Engineer: The target is a DUF86 domain-containing protein from Coriobacteriia: MRRERQVPENARAFIIQKVIRNAELINRRIEENYITKDSYARSTDYQGLLTMPMLRICELVSEYTIVFEGIDPEYPWRDVAKMRSKIAHPYGGFDFDFVWEAIQVDLPGLVAVCKRAIC

The starting minibinder is: SIEERIERLAEREKELAIELLRLLGLPELLEYVESAGDASPHAALQIGERVFVAYVYIDDNADDLPWSDEADAIYDRLFDTLQAFFDALEAAQ

In silico complex, binder last:
Amino acid sequence: MRRERQVPENARAFIIQKVIRNAELINRRIEENYITKDSYARSTDYQGLLTMPMLRICELVSEYTIVFEGIDPEYPWRDVAKMRSKIAHPYGGFDFDFVWEAIQVDLPGLVAVCKRAIC
Amino acid sequence: SIEERIERLAEREKELAIELLRLLGLPELLEYVESAGDASPHAALQIGERVFVAYVYIDDNADDLPWSDEADAIYDRLFDTLQAFFDALEAAQ
């Protein structure tokens, strides 16, 4: 059974930066490929390009929840962590519509909080 | 190459997930992961997706599962392998 990981301060910044880098990757891929809600819904390639970095973000927050709560305890980090199970369904694969909504609605605020913490 | 590393990591995490799912008595997820990934140019991604689904279920339901020292060790290796797999996918994209 996995237990909560303890993180040295220099690794803390690296973990936060990895969330930011994956969010920047999502945004860059949307811009470079002109991805819209409709083209994303019709393309398994675009779905993969955006879903994998979004899952990475959710897993990082889930693994290191204490680190992220230390940034801003009022931000809903546990809701971000819970997204991984809302995206990845047993026997159903990925919920790509939920991923798109999370990117549009939740990701900008998450990035903003993380960026303030490393400046 | 990064593509060969992605393929090796996908196969390794599949093996680890299968071992863990057998020990924990999760035969539907075991079948789901076992069927992942053959004969496709995107096989590594399908493997990674299905293993991640099983991993999330195990993590979310951990208190109700029959853990042993062996299962704990395999879970830790699976977690590390999944992290490496995601890192390799990021590096390739």

Analyst: All structures and binding effects here are computed predictions, not laboratory measurements.

Engineer: Would the binder changes L29Q and V53Y be worth keeping?

Analyst: No, predicted binding declines. Binder L29 rests against target Y91, and binder V53 against the target loop's A88 and P90. The variant has no reliable placement, perhaps because glutamine is too polar or tyrosine too bulky there.

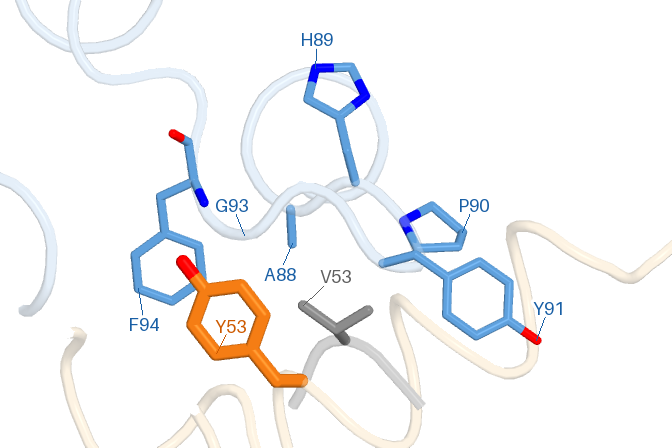
V53Y overlaid on the earlier pose, with the old side chain gray, the new orange, and target residues including A88 and P90 blue. These views use one predicted model apiece and draw its polar contacts as dashes; the text follows the consensus of the predictions, so the two can differ.

Engineer: Would ordering Y32F with D38R give me a better binder than the start?

Analyst: Yes, a far better one by prediction, and it becomes the running best. Position 32 in helix 2 touches target Y91 with or without its hydroxyl, while loop position 38 has no lasting contact either way. Binder E28 and H42 gain hydrogen bonds to target Y91 and D45, which may help, but neither change can be credited alone.

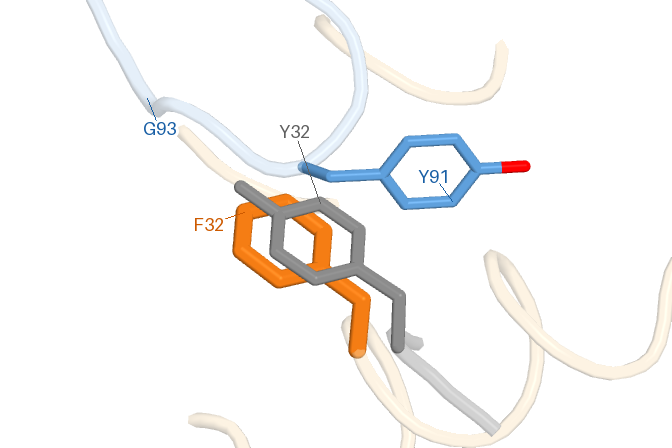
Y32F beside target Y91 and G93.

Engineer: Compared with the running best, does F52W with D59Y improve binding?

Analyst: No, predicted binding falls sharply, with no dependable pose. In helix 3, F52 lies against target L55, E59 and A88, and binder D59 forms salt bridges with target R2 and R84. Tryptophan may crowd the site, and tyrosine gives up the charge.

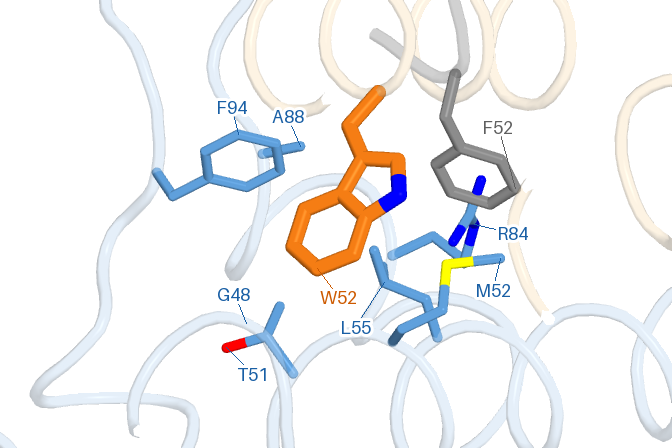
F52W among target L55, R84 and A88.

Engineer: Is Q83Y a neutral change?

Analyst: No, it is predicted to be beneficial, and it carries forward. This helix 4 position trades a hydrogen bond to target R56 for one to target E59, and also packs against that glutamate. Tyrosine probably helps by offering both a hydroxyl and a broad ring.

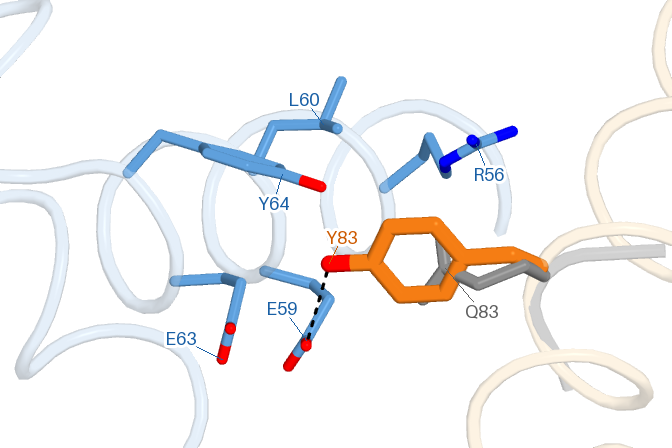
Q83Y near target R56 and E59.

Engineer: Evaluate Q46G, G48F, V53S and Y57E together: better, worse or equivalent?

Analyst: Better, in the prediction, so these helix 3 changes all stay. Where glycine made no stable contact, F48 reaches target M52, L55 and F94. Binder S53 only grazes the loop that valine pressed against, E57 sits more closely on target P90, and binder position 46 stays uninvolved. Covering the hydrophobic patch plausibly drives the gain, though this round doesn't isolate it.

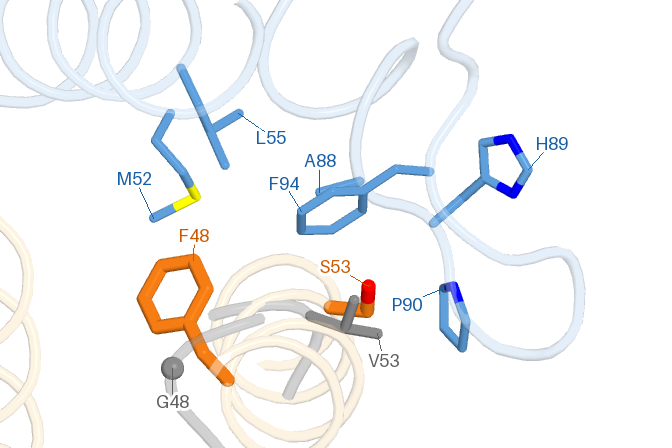
V53S and G48F with target M52, L55, P90 and F94.

Engineer: Does a variant with F48Y, V56T, D72Y and Y75E bind more or less avidly?

Analyst: Much less avidly, as modelled, and no clear pose emerges. Hydroxyls arrive where binder F48 meets the hydrophobic patch and V56 meets target R84 and S85. Binder D72, hydrogen-bonded to target M1's backbone, is replaced, as is binder Y75, against target R2. Burying polar groups may be part of the cost.

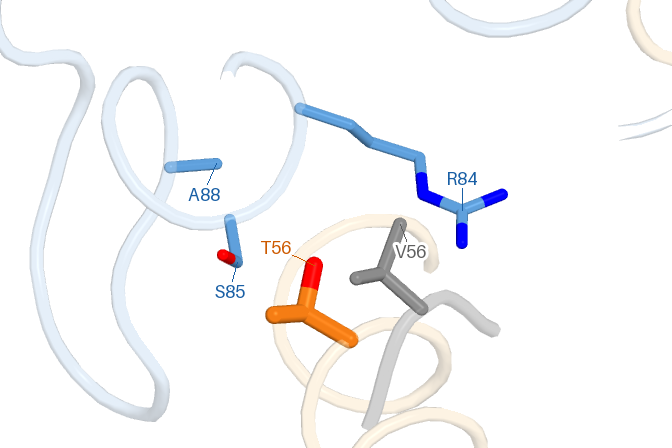
V56T beside target R84, S85 and A88.

Engineer: Would F52L alone be worth adopting?

Analyst: No, predicted binding drops steeply, and the binder can't be placed reliably. F52 spans target L55, E59, R84 and A88. Leucine is also hydrophobic, so the ring's size and flat shape seem to matter.

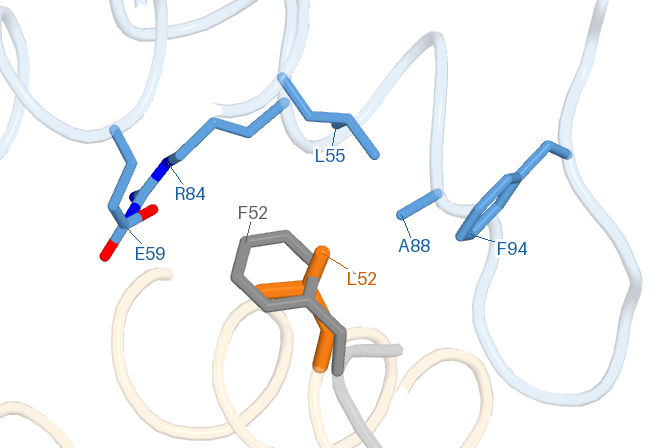
F52L among target L55, E59, R84 and A88.

Engineer: Would ordering E49Y get me a better binder?

Analyst: No, an equivalent one is expected, so E49 stays. The glutamate touches target F94 and hydrogen-bonds to its backbone. Tyrosine gives up that bond and lies against target F94 and F96, while binder F48 loses touch with target F94. The gains and losses appear to cancel.

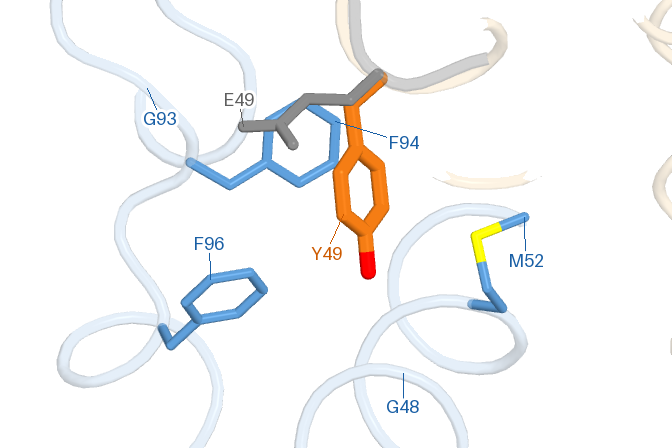
E49Y near target F94 and F96.

Engineer: Do V56Q, Y75W, F86E and E90Q improve on the running best?

Analyst: No, computed binding is far weaker, without a trustworthy pose. Binder F86 covers target M52, L55 and R56, and binder E90 pairs with target K18 and R56. Putting charge on a greasy surface and neutralizing a salt bridge partner could both hurt, as could the larger residues at 56 and 75.

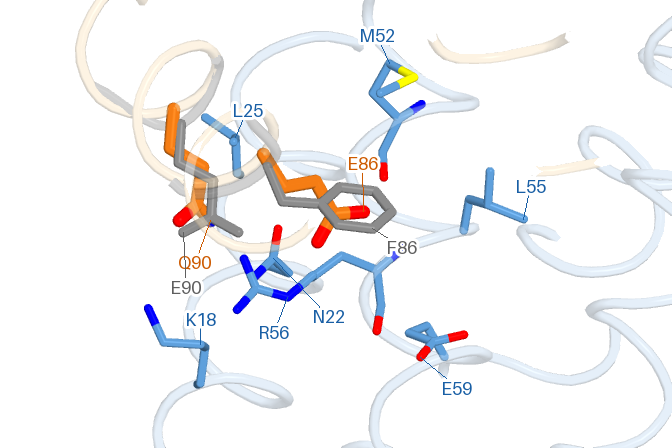
F86E and E90Q overlaid on the earlier pose, near target K18, M52, L55 and R56.

Engineer: Is F48K with Y83E neutral for binding?

Analyst: No, it is predicted to be strongly detrimental. Binder K48 only brushes target M52 and F94, where the ring sat closely. Binder E83 loses the hydrogen bond to target E59 and lands near target E63. Lost packing and repulsion between acids probably both contribute.

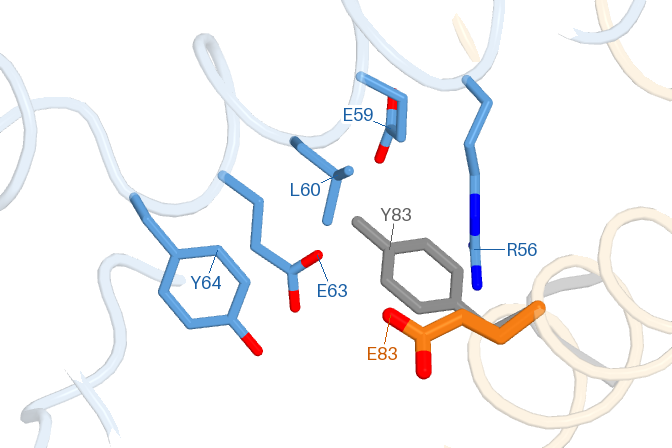
Y83E near target E59 and E63.

Engineer: How does F32Y with F79Y rate: better, worse or equivalent?

Analyst: Equivalent by prediction, so neither is kept. Either ring at 32 contacts target P90 and Y91. Binder Y79 adds a hydrogen bond to target E63 but stops packing against target R5, possibly an even trade. Restoring Y32 also cautions against crediting the earlier gain to Y32F alone.

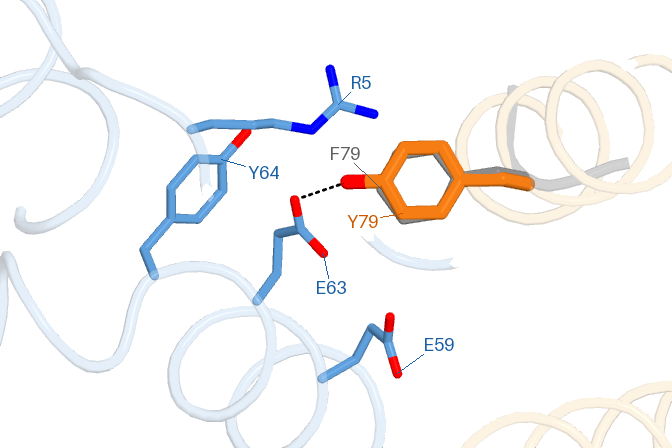
F79Y beside target R5 and E63.

Engineer: Does F52H with E57L bind more or less avidly than the running best?

Analyst: Far less avidly, the prediction says. Binder H52 hydrogen-bonds to target E59 but loses target R84 and A88, and binder Y55 loses its own hold on that glutamate. Binder L57 still meets target P90, so suspicion falls on the smaller, more polar ring at 52.

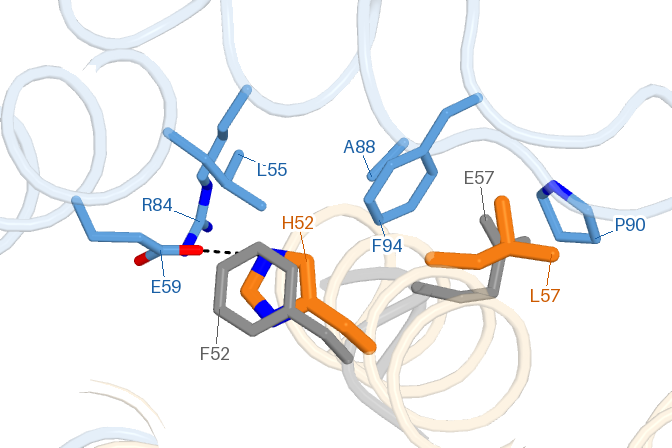
F52H and E57L with target L55, E59 and P90.

Engineer: Would Y55L with F86L be worth keeping?

Analyst: No, modelled binding declines heavily, leaving no credible pose. Leucine cannot make binder Y55's hydrogen bond to target E59, and probably covers less of target M52, L55 and R56 than binder F86 does. Either loss could be responsible.

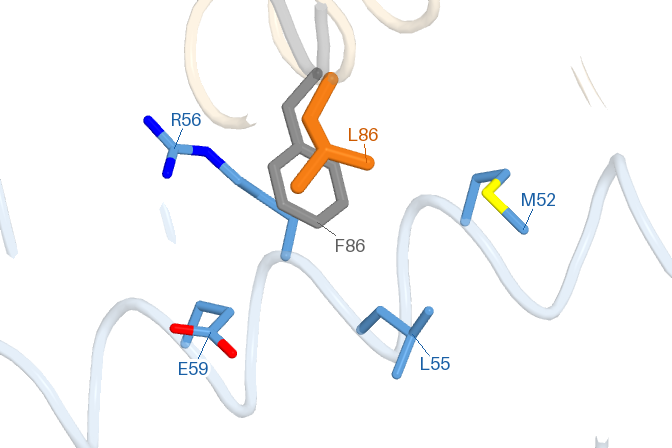
F86L near target M52, L55 and R56.

Engineer: Would ordering E49Y, V51A, Y83L and D87E together give me a better binder?

Analyst: No, a much worse one is predicted, and the pose shifts. Binder L83 loses target E59, and binder E87 lacks aspartate's salt bridges to target K18 and R56, suggesting that geometry matters as well as charge. Binder Y49, neutral alone, touches target G93 and F94, while binder position 51 has no consistent contact before or after.

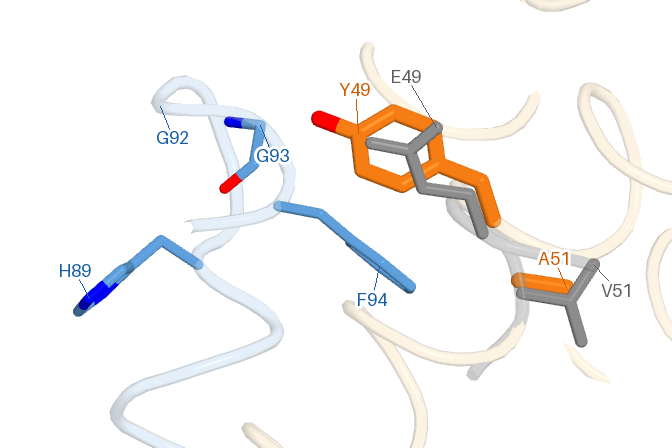
E49Y and V51A with target G93 and F94.

Engineer: Is binding improved with L29Q, F32W, F48M and V56Q?

Analyst: No, it is expected to fall a long way, and the placement is uncertain. Binder L29 and F32 hold target P90 and Y91, binder F48 covers the hydrophobic patch, and V56 meets target R84 and S85. With all that packing altered together, no single cause stands out.

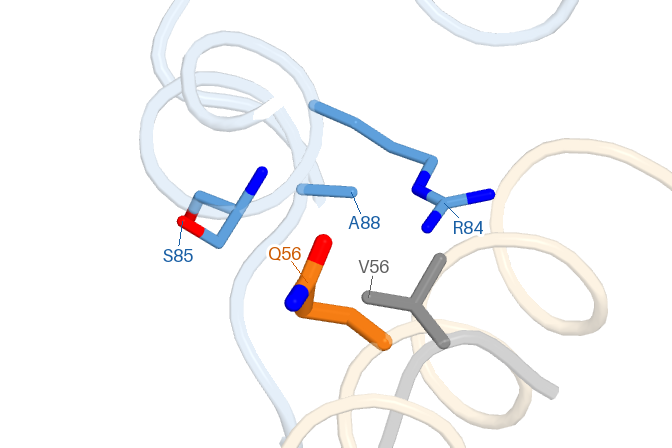
V56Q beside target R84 and S85.

Engineer: Is the combination of F52Y, D59L, Y83L and A92E neutral?

Analyst: No, it is detrimental in the prediction. Binder Y52 keeps the ring's contacts, reaches target F94 and hydrogen-bonds to target E59. But binder L59 forfeits the salt bridges to target R2 and R84, and binder L83 loses tyrosine's hydrogen bond, which may outweigh those additions. Loop position 92 stays out of steady contact.

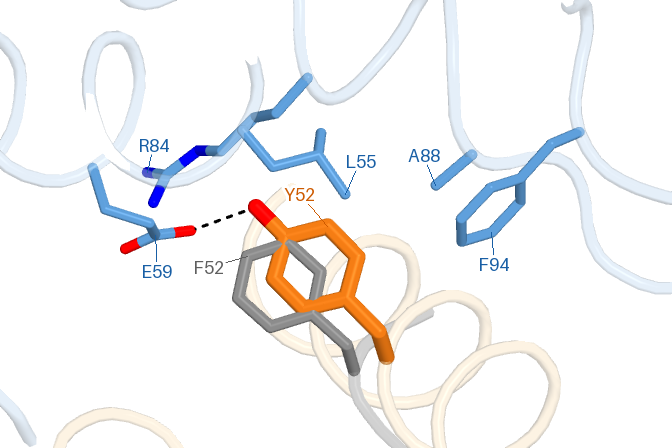
F52Y among target L55, E59 and F94.

Engineer: Does V56L with D59L bind more or less avidly?

Analyst: Much less avidly, as computed, with no settled pose. Binder position 59 again loses the charge that pairs with target R2 and R84, and leucine at binder position 56 may not fit where valine meets target R84 and S85.

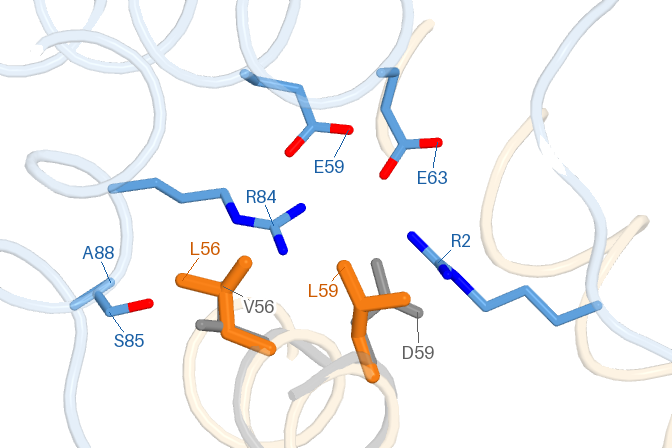
D59L and V56L overlaid on the earlier pose, near target R2, R84 and S85.

Engineer: Which design is best overall?

Analyst: The one carrying Y32F, D38R, Q46G, G48F, V53S, Y57E and Q83Y. Its interface is confidently modelled, and it is predicted to bind far better than the start: SIEERIERLAEREKELAIELLRLLGLPELLEFVESAGRASPHAALGIFERVFSAYVEIDDNADDLPWSDEADAIYDRLFDTLYAFFDALEAAQ

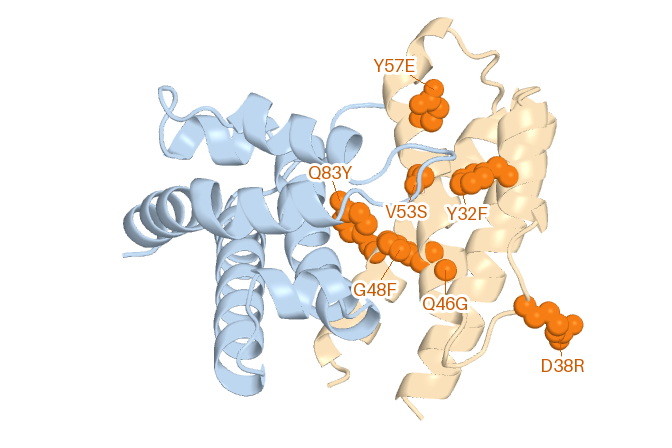
The final complex, with the target pale blue, the binder pale orange and side chains that differ from the start as orange spheres.

Engineer: What does this target want from a binder?

Analyst: The predictions favor phenylalanines at binder positions 48, 52 and 86, over the surface formed by target M52, L55, A88 and F94. They also favor tyrosines at binder positions 55 and 83, hydrogen-bonding to target E59. The evidence is firmest for 52 and 83, each changed alone.

Around that core, binder D59 and D60 pair with target R84, and binder D87 and E90 with target K18 and R56. Compact V56 sits beside the first pair of acids, while binder L29 and a ring at 32 cover target P90 and Y91. Tyrosine appears tolerated at binder positions 32, 49 and 79.

The predictions disfavor shrinking the core rings, putting charge on the hydrophobic patch, adding an acid at 83 near target E63, and replacing V56 or the salt-bridging acids, though most of those warnings rest on combined changes.